The starting design is a nanobody aimed at EthD, an ethyl tert-butyl ether degradation protein from Pseudomonadota.

Target sequence (possibly one domain of the protein): MLKQIVLLKRRPGMTMEEFKDYYENVHSKLGEKYMPLARRYFRRYVCPEPNPITRQVEELDFDVVMEIWWDSREDFESTMESIGSGEIHRLFVEDEKKIFDRHSNRVFTVEEKESVMDRSWEGC

Starting nanobody: QVQLVESGGGLVQPGGSLRLSCAASGFTFSSANMNWYRQVPGQGLEWVTSISYNGRALYADSVKGRFTVSRDNPKSTVSLQMNSLKPEDTGVYYCMALDLDDDLEVHWGQGTQVTVSS

The two are predicted to dock like this:
């Protein structure tokens, strides 16, 4: 499973309510339509927590951790190529400009290491 | 056969107002995200405003507070009220529909000229 992560910031001057409404009702539909090989497609809206050093809730450089799961790197790369040119690319770019501060976007994939957590300990 | 027909353009002095209208046919208007774009002389195509199928609007920073977009689903029309017009608002205004219920097809109108000059 390849997990793609994109950190996204709403366009300056936009409220979180306006941003969530457009993203969920309009922009996400482009992803649903033009990324048919995607296994999962998430918009994880950030809920900032107090900084453990300053004890302040700080404005972060992103409002959304967007996540797409792919069965393989081949599926990911073929989809990026498919939506990266022509009319589909133009459609995505123009729609992104309506809601994102596109210069703040950060795109990456992750190497995942998972611990097995054992909470069944009983008087060993 | 999808059609989008813009009207209401014209010549107006700075500080004046115009109301544009876009009449739609040939698709399910109530499921479409409706948009206004403009072609400004010497510049590319610029997004002006959107109104989603649920009636919620977004505006470009350059027009926020001066322009108001609205839709009338029974009449299949979208309107743009433009107040406090500036010479920088001069251009050809296009209506665009993104049909969210089907193949995400994009439809464009033919445009209507807005000229703001003293």
């Amino acid at each position: 499973m390849l997990k793609q992560i994109v950190l996204l910031k709403r366009r300056p001057g936009m409220t979180m309510e306006e941003f969530k409404d457009y993203y969920e009702n309009v922009h996400s539909k482009l992803g649903e339509k033009y990324m048919p090989l995607a296994r999962r497609y998430f918009r994880r809206y950030v809920c900032p927590e107090p900084n453990p050093i300053t004890r302040q809730v700080e404005e972060l450089d992103f409002d959304v951790v967007m996540e797409i799961w792919w069965d393989s790197r081949e599926d990911f790369e073929s989809t990026m190529e498919s939506i990266g040119s022509g009319e589909i690319h133009r459609l995505f770019v123009e729609d992104e400009k309506k809601i994102f501060d596109r210069h703040s976007n950060r795109v990456f994939t992750v190497e995942e290491k998972e611990s097995v957590m054992d909470r069944s300990w009983e008087g060993c | 056969q999808v059609q989008l027909v813009e009207s209401g353009g014209g010549l107006v002095q700075p500080g004046g107002s115009l109301r544009l209208s876009c009449a739609a046919s040939g698709f399910t208007f109530s499921s479409a995200n409706m948009n206004w774009y403009r072609q400004v002389p010497g510049q590319g195509l610029e997004w002006v405003t959107s109104i989603s199928y649920n009636g919620r609007a977004l505006y470009a920073d350059s027009v926020k507070g001066r322009f108001t977009v609205s839709r009338d689903n029974p009449k299949s029309t979208v309107s743009l009220q433009m107040n406090s017009l500036k010479p920088e608002d001069t251009g050809v205004y296009y209506c665009m529909a993104l049909d969210l219920d089907d193949d995400l097809e994009v439809h464009w109108g033919q445009g209507t000229q807005v000229t703001v000059s003293s």

Residues are numbered sequentially along each chain, not by an antibody scheme. All structures and changes in binding described here are predictions, not measurements.

The nanobody sits against a mostly helical face of the target. In CDR2, Y53 hydrogen-bonds to target N25, N54 and R56 engage target D21, and L58 rests on target M14 and Y22. In CDR1, N33 touches target V26 and N35 hydrogen-bonds to target K98. CDR3 brings L100 to target V26, D103 to target K33, and L104 to target K29, L30, K33 and Y34. Framework residues W47 and D61 and the backbone of Y59 meet target R11.

Each step makes replacements in the nanobody and is compared with the working design, the best one up to that point.

## Step 1: CDR1 and CDR2 together

What does N33V/Y53D/R56V do? Predicted binding is weaker, so the starting design stays. V33 still meets target V26, but D53 gives up the tyrosine's hydrogen bond and packing with target N25. V56 touches target D21 without arginine's salt bridge, and binder N54 loses its bond to D21. The CDR2 losses are plausible causes, though this step cannot separate the replacements.

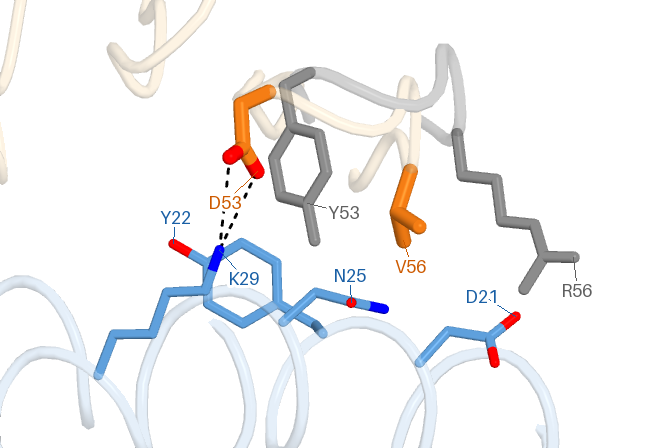
R56V and Y53D near target D21, Y22, N25 and K29, with old side chains gray, new ones orange and target residues blue. Throughout, dashed lines are the polar contacts of just the one model drawn; the text counts only contacts that most of the models share.

## Step 2: Leucine at 56

How does R56L fare alone? It is predicted to be beneficial and enters the working design. Arginine formed a salt bridge with target D21, whereas leucine lies against target E18, D21 and Y22. Even acidic side chains have nonpolar stems, and covering these along with the tyrosine ring may be worth more than an exposed ion pair.

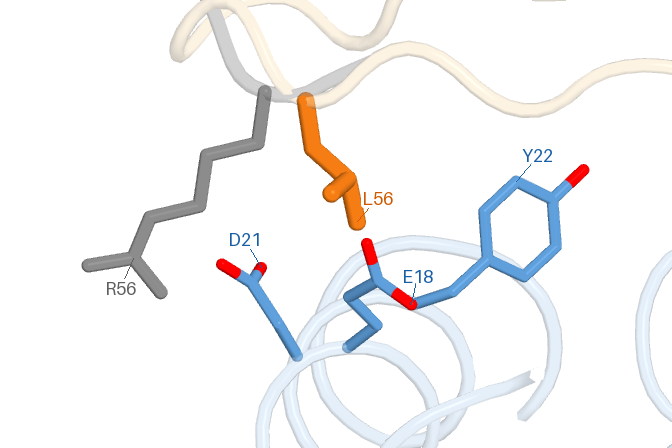
R56L with target E18, D21 and Y22.

## Step 3: Glutamate at 106

What follows from V106E in CDR3? Predicted binding is much weaker, and valine stays. Valine only grazed target L91. Glutamate leans on L91 and forms a salt bridge with target R90, but also approaches the like charge of target E87. Binder W47 loses contact with target R11, and L104 with target K29. Repulsion and these losses may outweigh the new bridge.

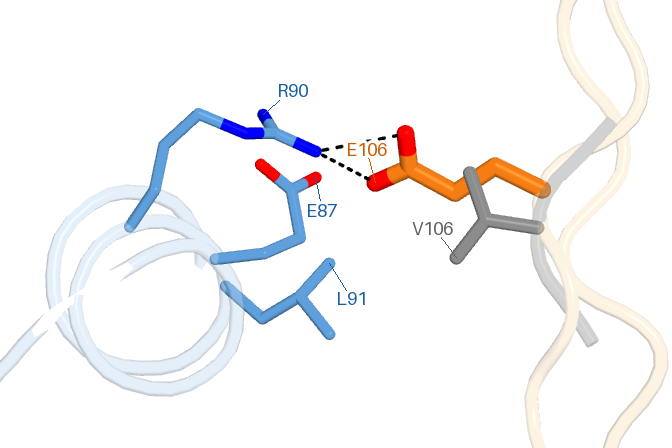
V106E with target E87, R90 and L91.

## Step 4: Valine at 56

How does L56V compare? The design is far less likely to bind, by the model, so leucine is retained. Valine touches target D21 but no longer E18 or Y22, and binder N54 again loses its hydrogen bond to D21. Hydrophobicity alone seems insufficient here, since valine lacks leucine's reach.

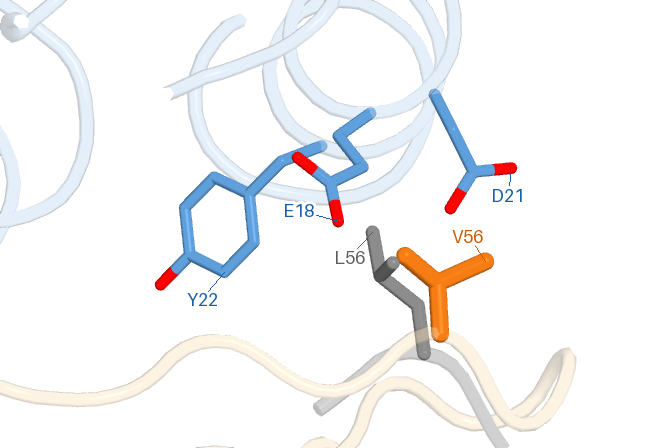
L56V with target E18, D21 and Y22.

## Step 5: Aspartate at 106

What about V106D? It is predicted to be deleterious and is dropped. In place of valine's light touch on target L91, aspartate pairs with target R90 while sitting near E87. The nanobody shifts, gaining hydrogen bonds to target E94 and K98 but losing the contacts of binder N33 with target V26 and binder W47 with target R11. The new polar bonds apparently do not make up for the disturbance.

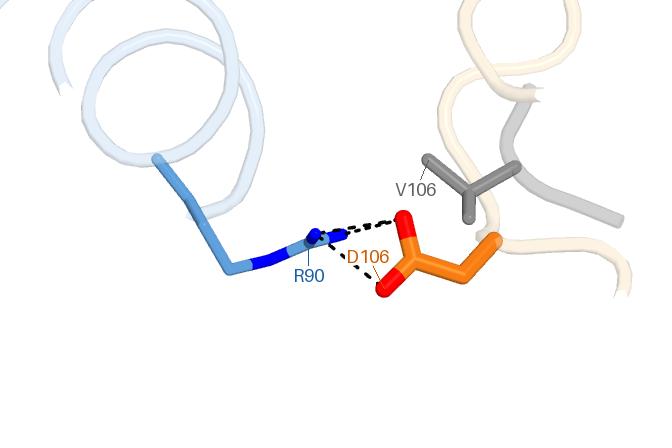
V106D near target R90, with the old binder laid onto the new pose.

## Step 6: Polar side chains across the loops

What is the effect of N33S/L56Q/L104E? It is predicted to be severely damaging, and none of it is kept. The model cannot place this variant reliably, so its contacts are unknown. Previously, N33 met target V26, L56 covered target E18, D21 and Y22, and L104 lay on target K29, L30 and K33. Losing both leucines' nonpolar surface is a reasonable explanation, but no single replacement can be blamed.

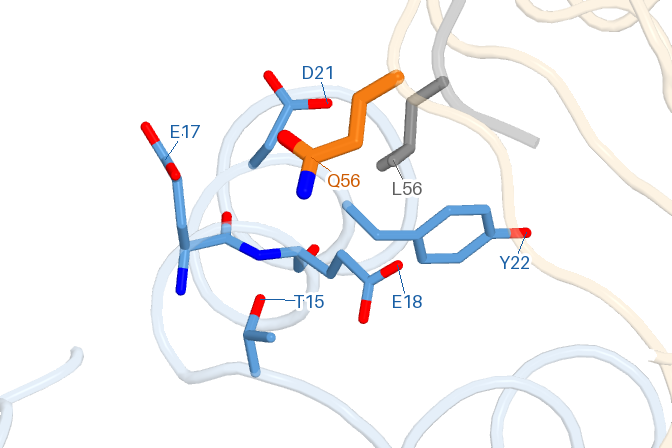
L56Q near target E18, D21 and Y22.

## Step 7: Glutamate at 59

Does Y59E in CDR2 change anything? Predicted binding is weaker, and tyrosine remains. Both residues hydrogen-bond to target R11 through the backbone, which needs no particular side chain. The contacts leave this result unexplained.

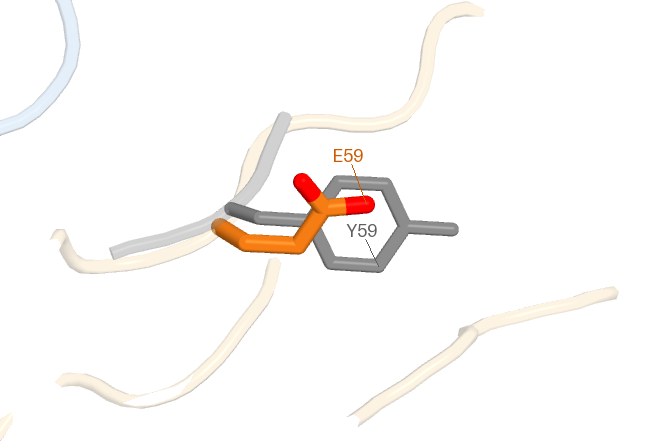
Y59E, with no target residue close enough to be drawn.

## Step 8: Isoleucine at 104

What happens with L104I in CDR3? Predicted binding is stronger, and the working design now carries R56L/L104I. Leucine touched target K29, L30 and K33, while isoleucine touches L30, K33 and Y34. Binder L100 takes over the contact with K29, although D103 loses a backbone hydrogen bond to K33. The two side chains are the same size, so the gain probably comes from shape, with the earlier branch point fitting this largely nonpolar patch better.

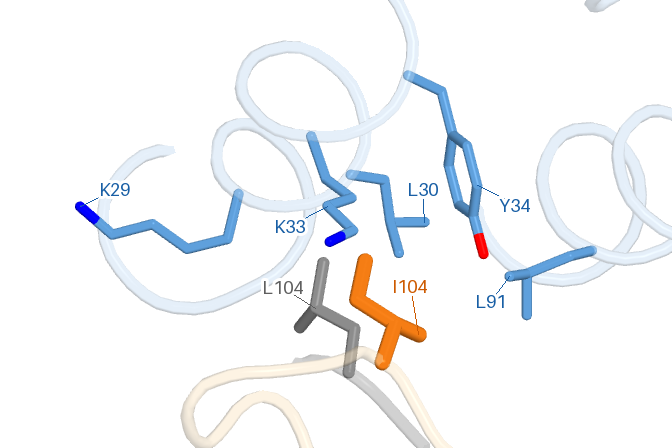
L104I with target K29, L30, K33, Y34 and L91.

## Step 9: Position 106 alongside I104

How does V106E behave with I104 present? It is predicted to be strongly deleterious and is set aside. Glutamate again trades valine's slight contact with target L91 for a position that pairs it with R90 and puts it close to E87. Binder I104 now reaches L91, but L100 leaves target V26. The salt bridge again seems a poor return for the repulsion and rearrangement.

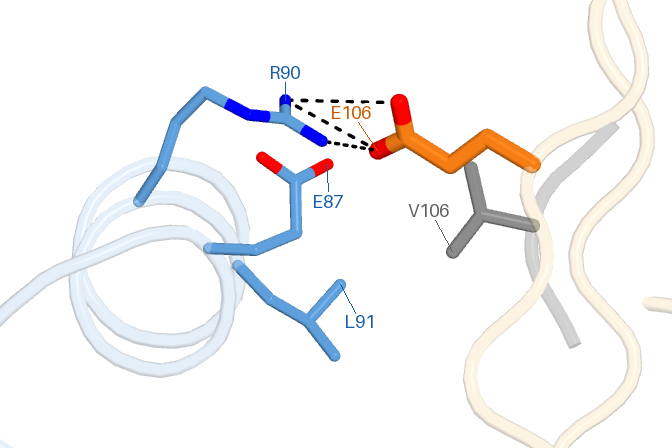
V106E beside target E87, R90 and L91.

## Step 10: Positions 33, 54 and 57

What comes of N33S/N54Y/A57V? The variant is less likely to bind, by the model, and is not adopted. Y54 exchanges asparagine's hydrogen bond with target D21 for bonds to the backbone of D21 and Y22, and lies against D21 and N25. However, S33 only skims target V26, and V57 loses alanine's faint contact with target E18. Binder L56 also leaves D21, and I104 leaves target Y34. The tyrosine may crowd its neighbours, but its own effect is not isolated.

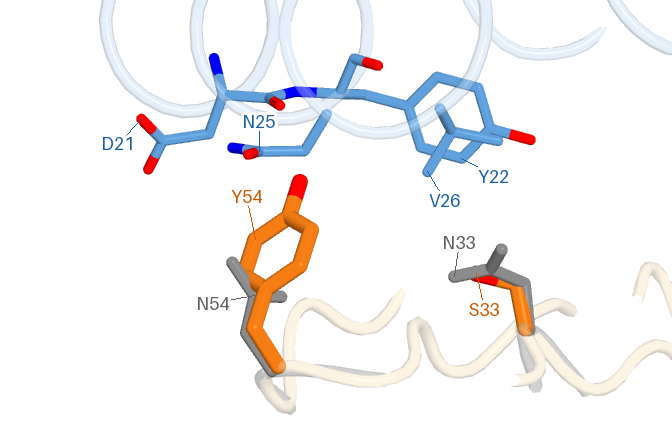
N54Y and N33S with target D21, Y22, N25 and V26.

## Step 11: A ring at 98

What does L98F do in CDR3? It is predicted to be neutral, so leucine stays. Leucine touched target L91, whereas phenylalanine meets target V26. Binder L100 moves from V26 to target L30, and I104 loses L30 and K33. The larger ring appears to redistribute the packing without improving it.

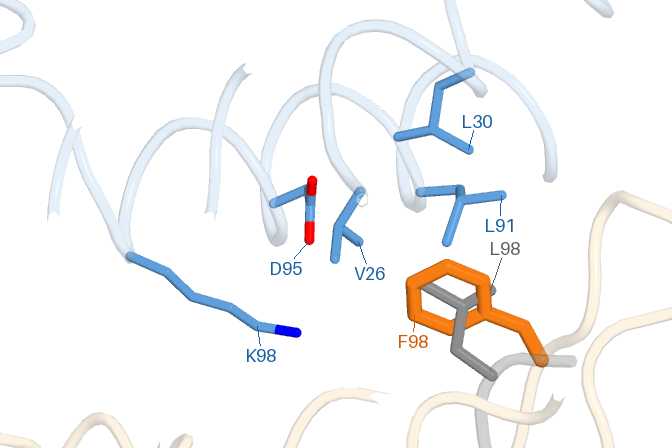
L98F with target V26, L30, L91, D95 and K98.

## Step 12: CDR2 and CDR3 together

How does S52I/D101G/E105L turn out? It is predicted to be advantageous, and all three replacements join the working design. Serine only brushed target Y22 and V26, while isoleucine settles against both, and binder N33 eases away from V26. Positions 101 and 105 have no lasting contact with the target before or after. A nonpolar side chain on a nonpolar patch is the most visible explanation, but removing two negative charges or changing CDR3's flexibility could also contribute.

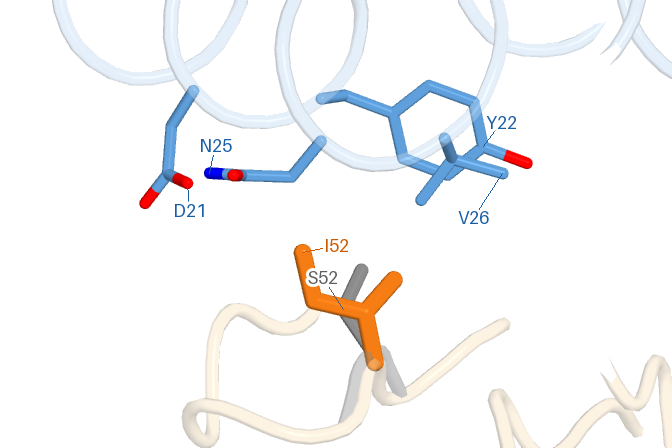
S52I with target D21, Y22, N25 and V26.

## Step 13: Position 106 alongside L105

What does V106E do in this setting? It is predicted to be tolerated, with no clear gain, so valine is kept. Glutamate once more pairs with target R90 near E87, and it presses on L91, which valine only grazed. Binder L105 now meets target K33 and Y34, while D102 and D103 lose their bonds to K33. That new packing may offset a cost seen earlier, suggesting that the effect of an acid here depends on the rest of the loop.

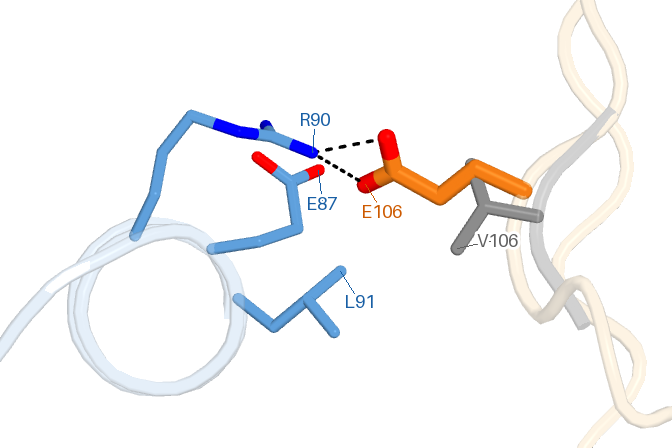
V106E next to target E87, R90 and L91.

## Step 14: Positions 58, 102 and 103

What results from L58H/D102P/D103N? The design is much less likely to bind, by the model, and is discarded. No dependable arrangement of the complex emerges. Before the change, L58 rested on target M14 and Y22, while target K33 had a backbone hydrogen bond from D102 and a salt bridge from D103. Histidine is more polar than leucine, proline restricts the backbone, and asparagine has no charge, so any of them could be responsible.

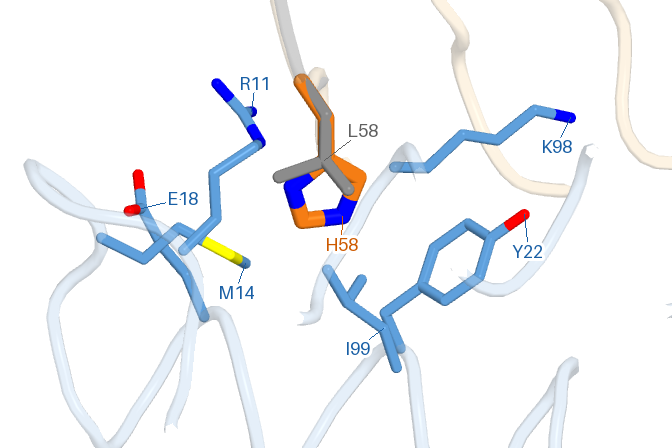
L58H near target M14, E18 and Y22, with the variant laid onto the earlier design's pose.

## Step 15: Valine at 33

What does N33V do by itself? Predicted binding is essentially unchanged, and asparagine stays. Valine makes fuller contact with target V26, and binder S50 gains a hydrogen bond to target K98, but L100 loses target K29. With binder I52 already covering V26, more packing there may add little.

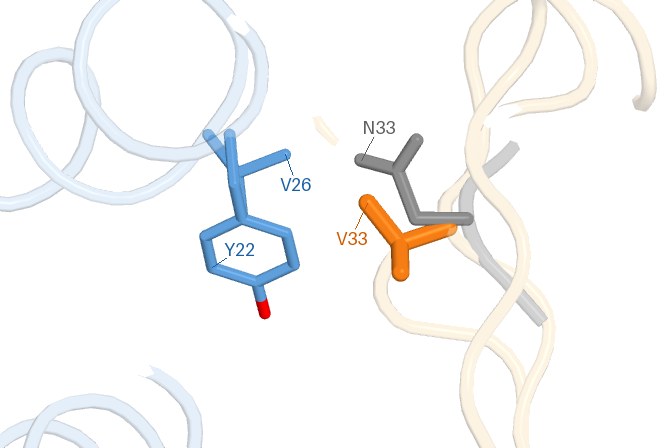
N33V with target Y22 and V26.

## Step 16: Aspartate at 35

How does N35D in CDR1 fare? It is predicted to be neutral and is not carried forward. The hydrogen bond to target K98 becomes a salt bridge. A charged group costs more to strip of water, which may cancel the added attraction.

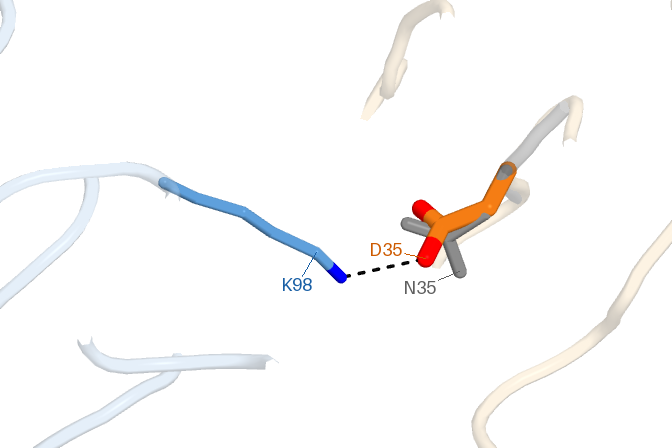
N35D with target K98.

## Step 17: Positions 56, 58 and 100

What is the outcome of L56F/L58I/L100Y? Predicted binding is far weaker, leaving the working design as it was. F56 keeps target E18 and D21 but loses Y22, and binder N54 loses its bond to D21. I58 adds target E18 to leucine's contacts with M14 and Y22, while Y100 meets target V26 and K29 as leucine did. The losses around 56 resemble those with valine and suggest a poor fit, though the three replacements cannot be judged separately.

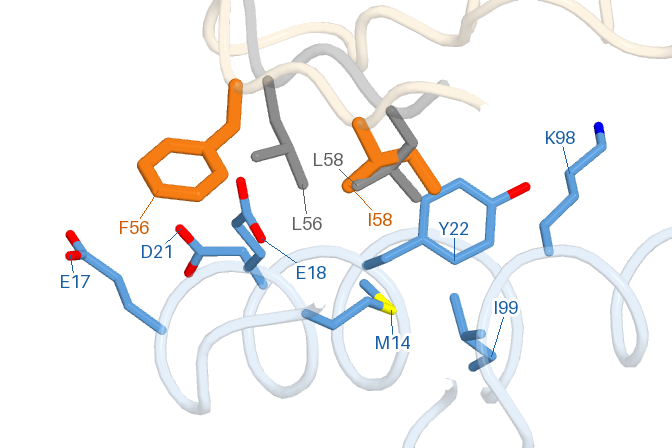
L58I and L56F with target M14, E18, D21 and Y22.

## The final design

The best design overall comes from step 12 and carries S52I/R56L/D101G/L104I/E105L. Its predicted binding is much stronger than that of the starting design, and its interface is modelled with confidence.

Final nanobody: QVQLVESGGGLVQPGGSLRLSCAASGFTFSSANMNWYRQVPGQGLEWVTSIIYNGLALYADSVKGRFTVSRDNPKSTVSLQMNSLKPEDTGVYYCMALDLGDDILVHWGQGTQVTVSS

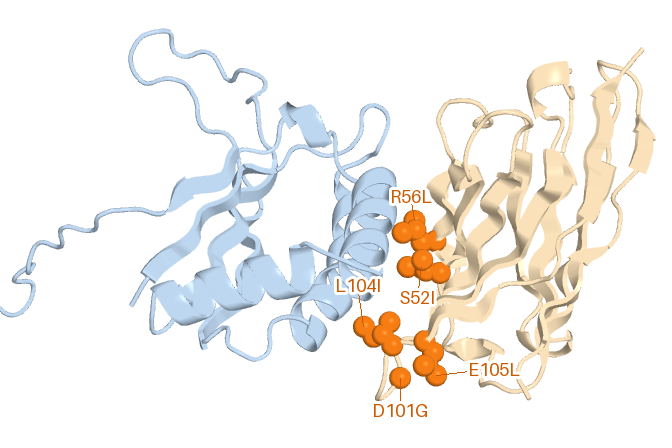
The whole final complex, with the target pale blue, the binder pale orange and side chains that differ from the start as orange spheres.

## What this target wants

The predictions favor well-fitted aliphatic side chains along the target helix running from E18 to Y34. The clearest preferences are leucine at binder 56, against target E18, D21 and Y22, and isoleucine at 104, against target L30, K33 and Y34. Isoleucine at 52, covering target Y22 and V26, is favored as part of a group with G101 and L105. Binder L58 and L100 extend this nonpolar surface.

Polar contacts surround that packing in the model: binder Y53 with target N25, N54 with D21, D102 and D103 with K33, and N35 with K98, where aspartate does equally well. Binder W47, Y59 and D61 hold target R11. Most of these residues were never varied alone, so their individual importance is uncertain.

The predictions argue against shortening 56 to valine, placing glutamate at 59, or making both 56 and 104 polar, a change tried only together with N33S. Acids at 106, near target E87, are neutral at best. No added salt bridge improves predicted binding in these steps, whereas closer nonpolar fit accompanies each gain.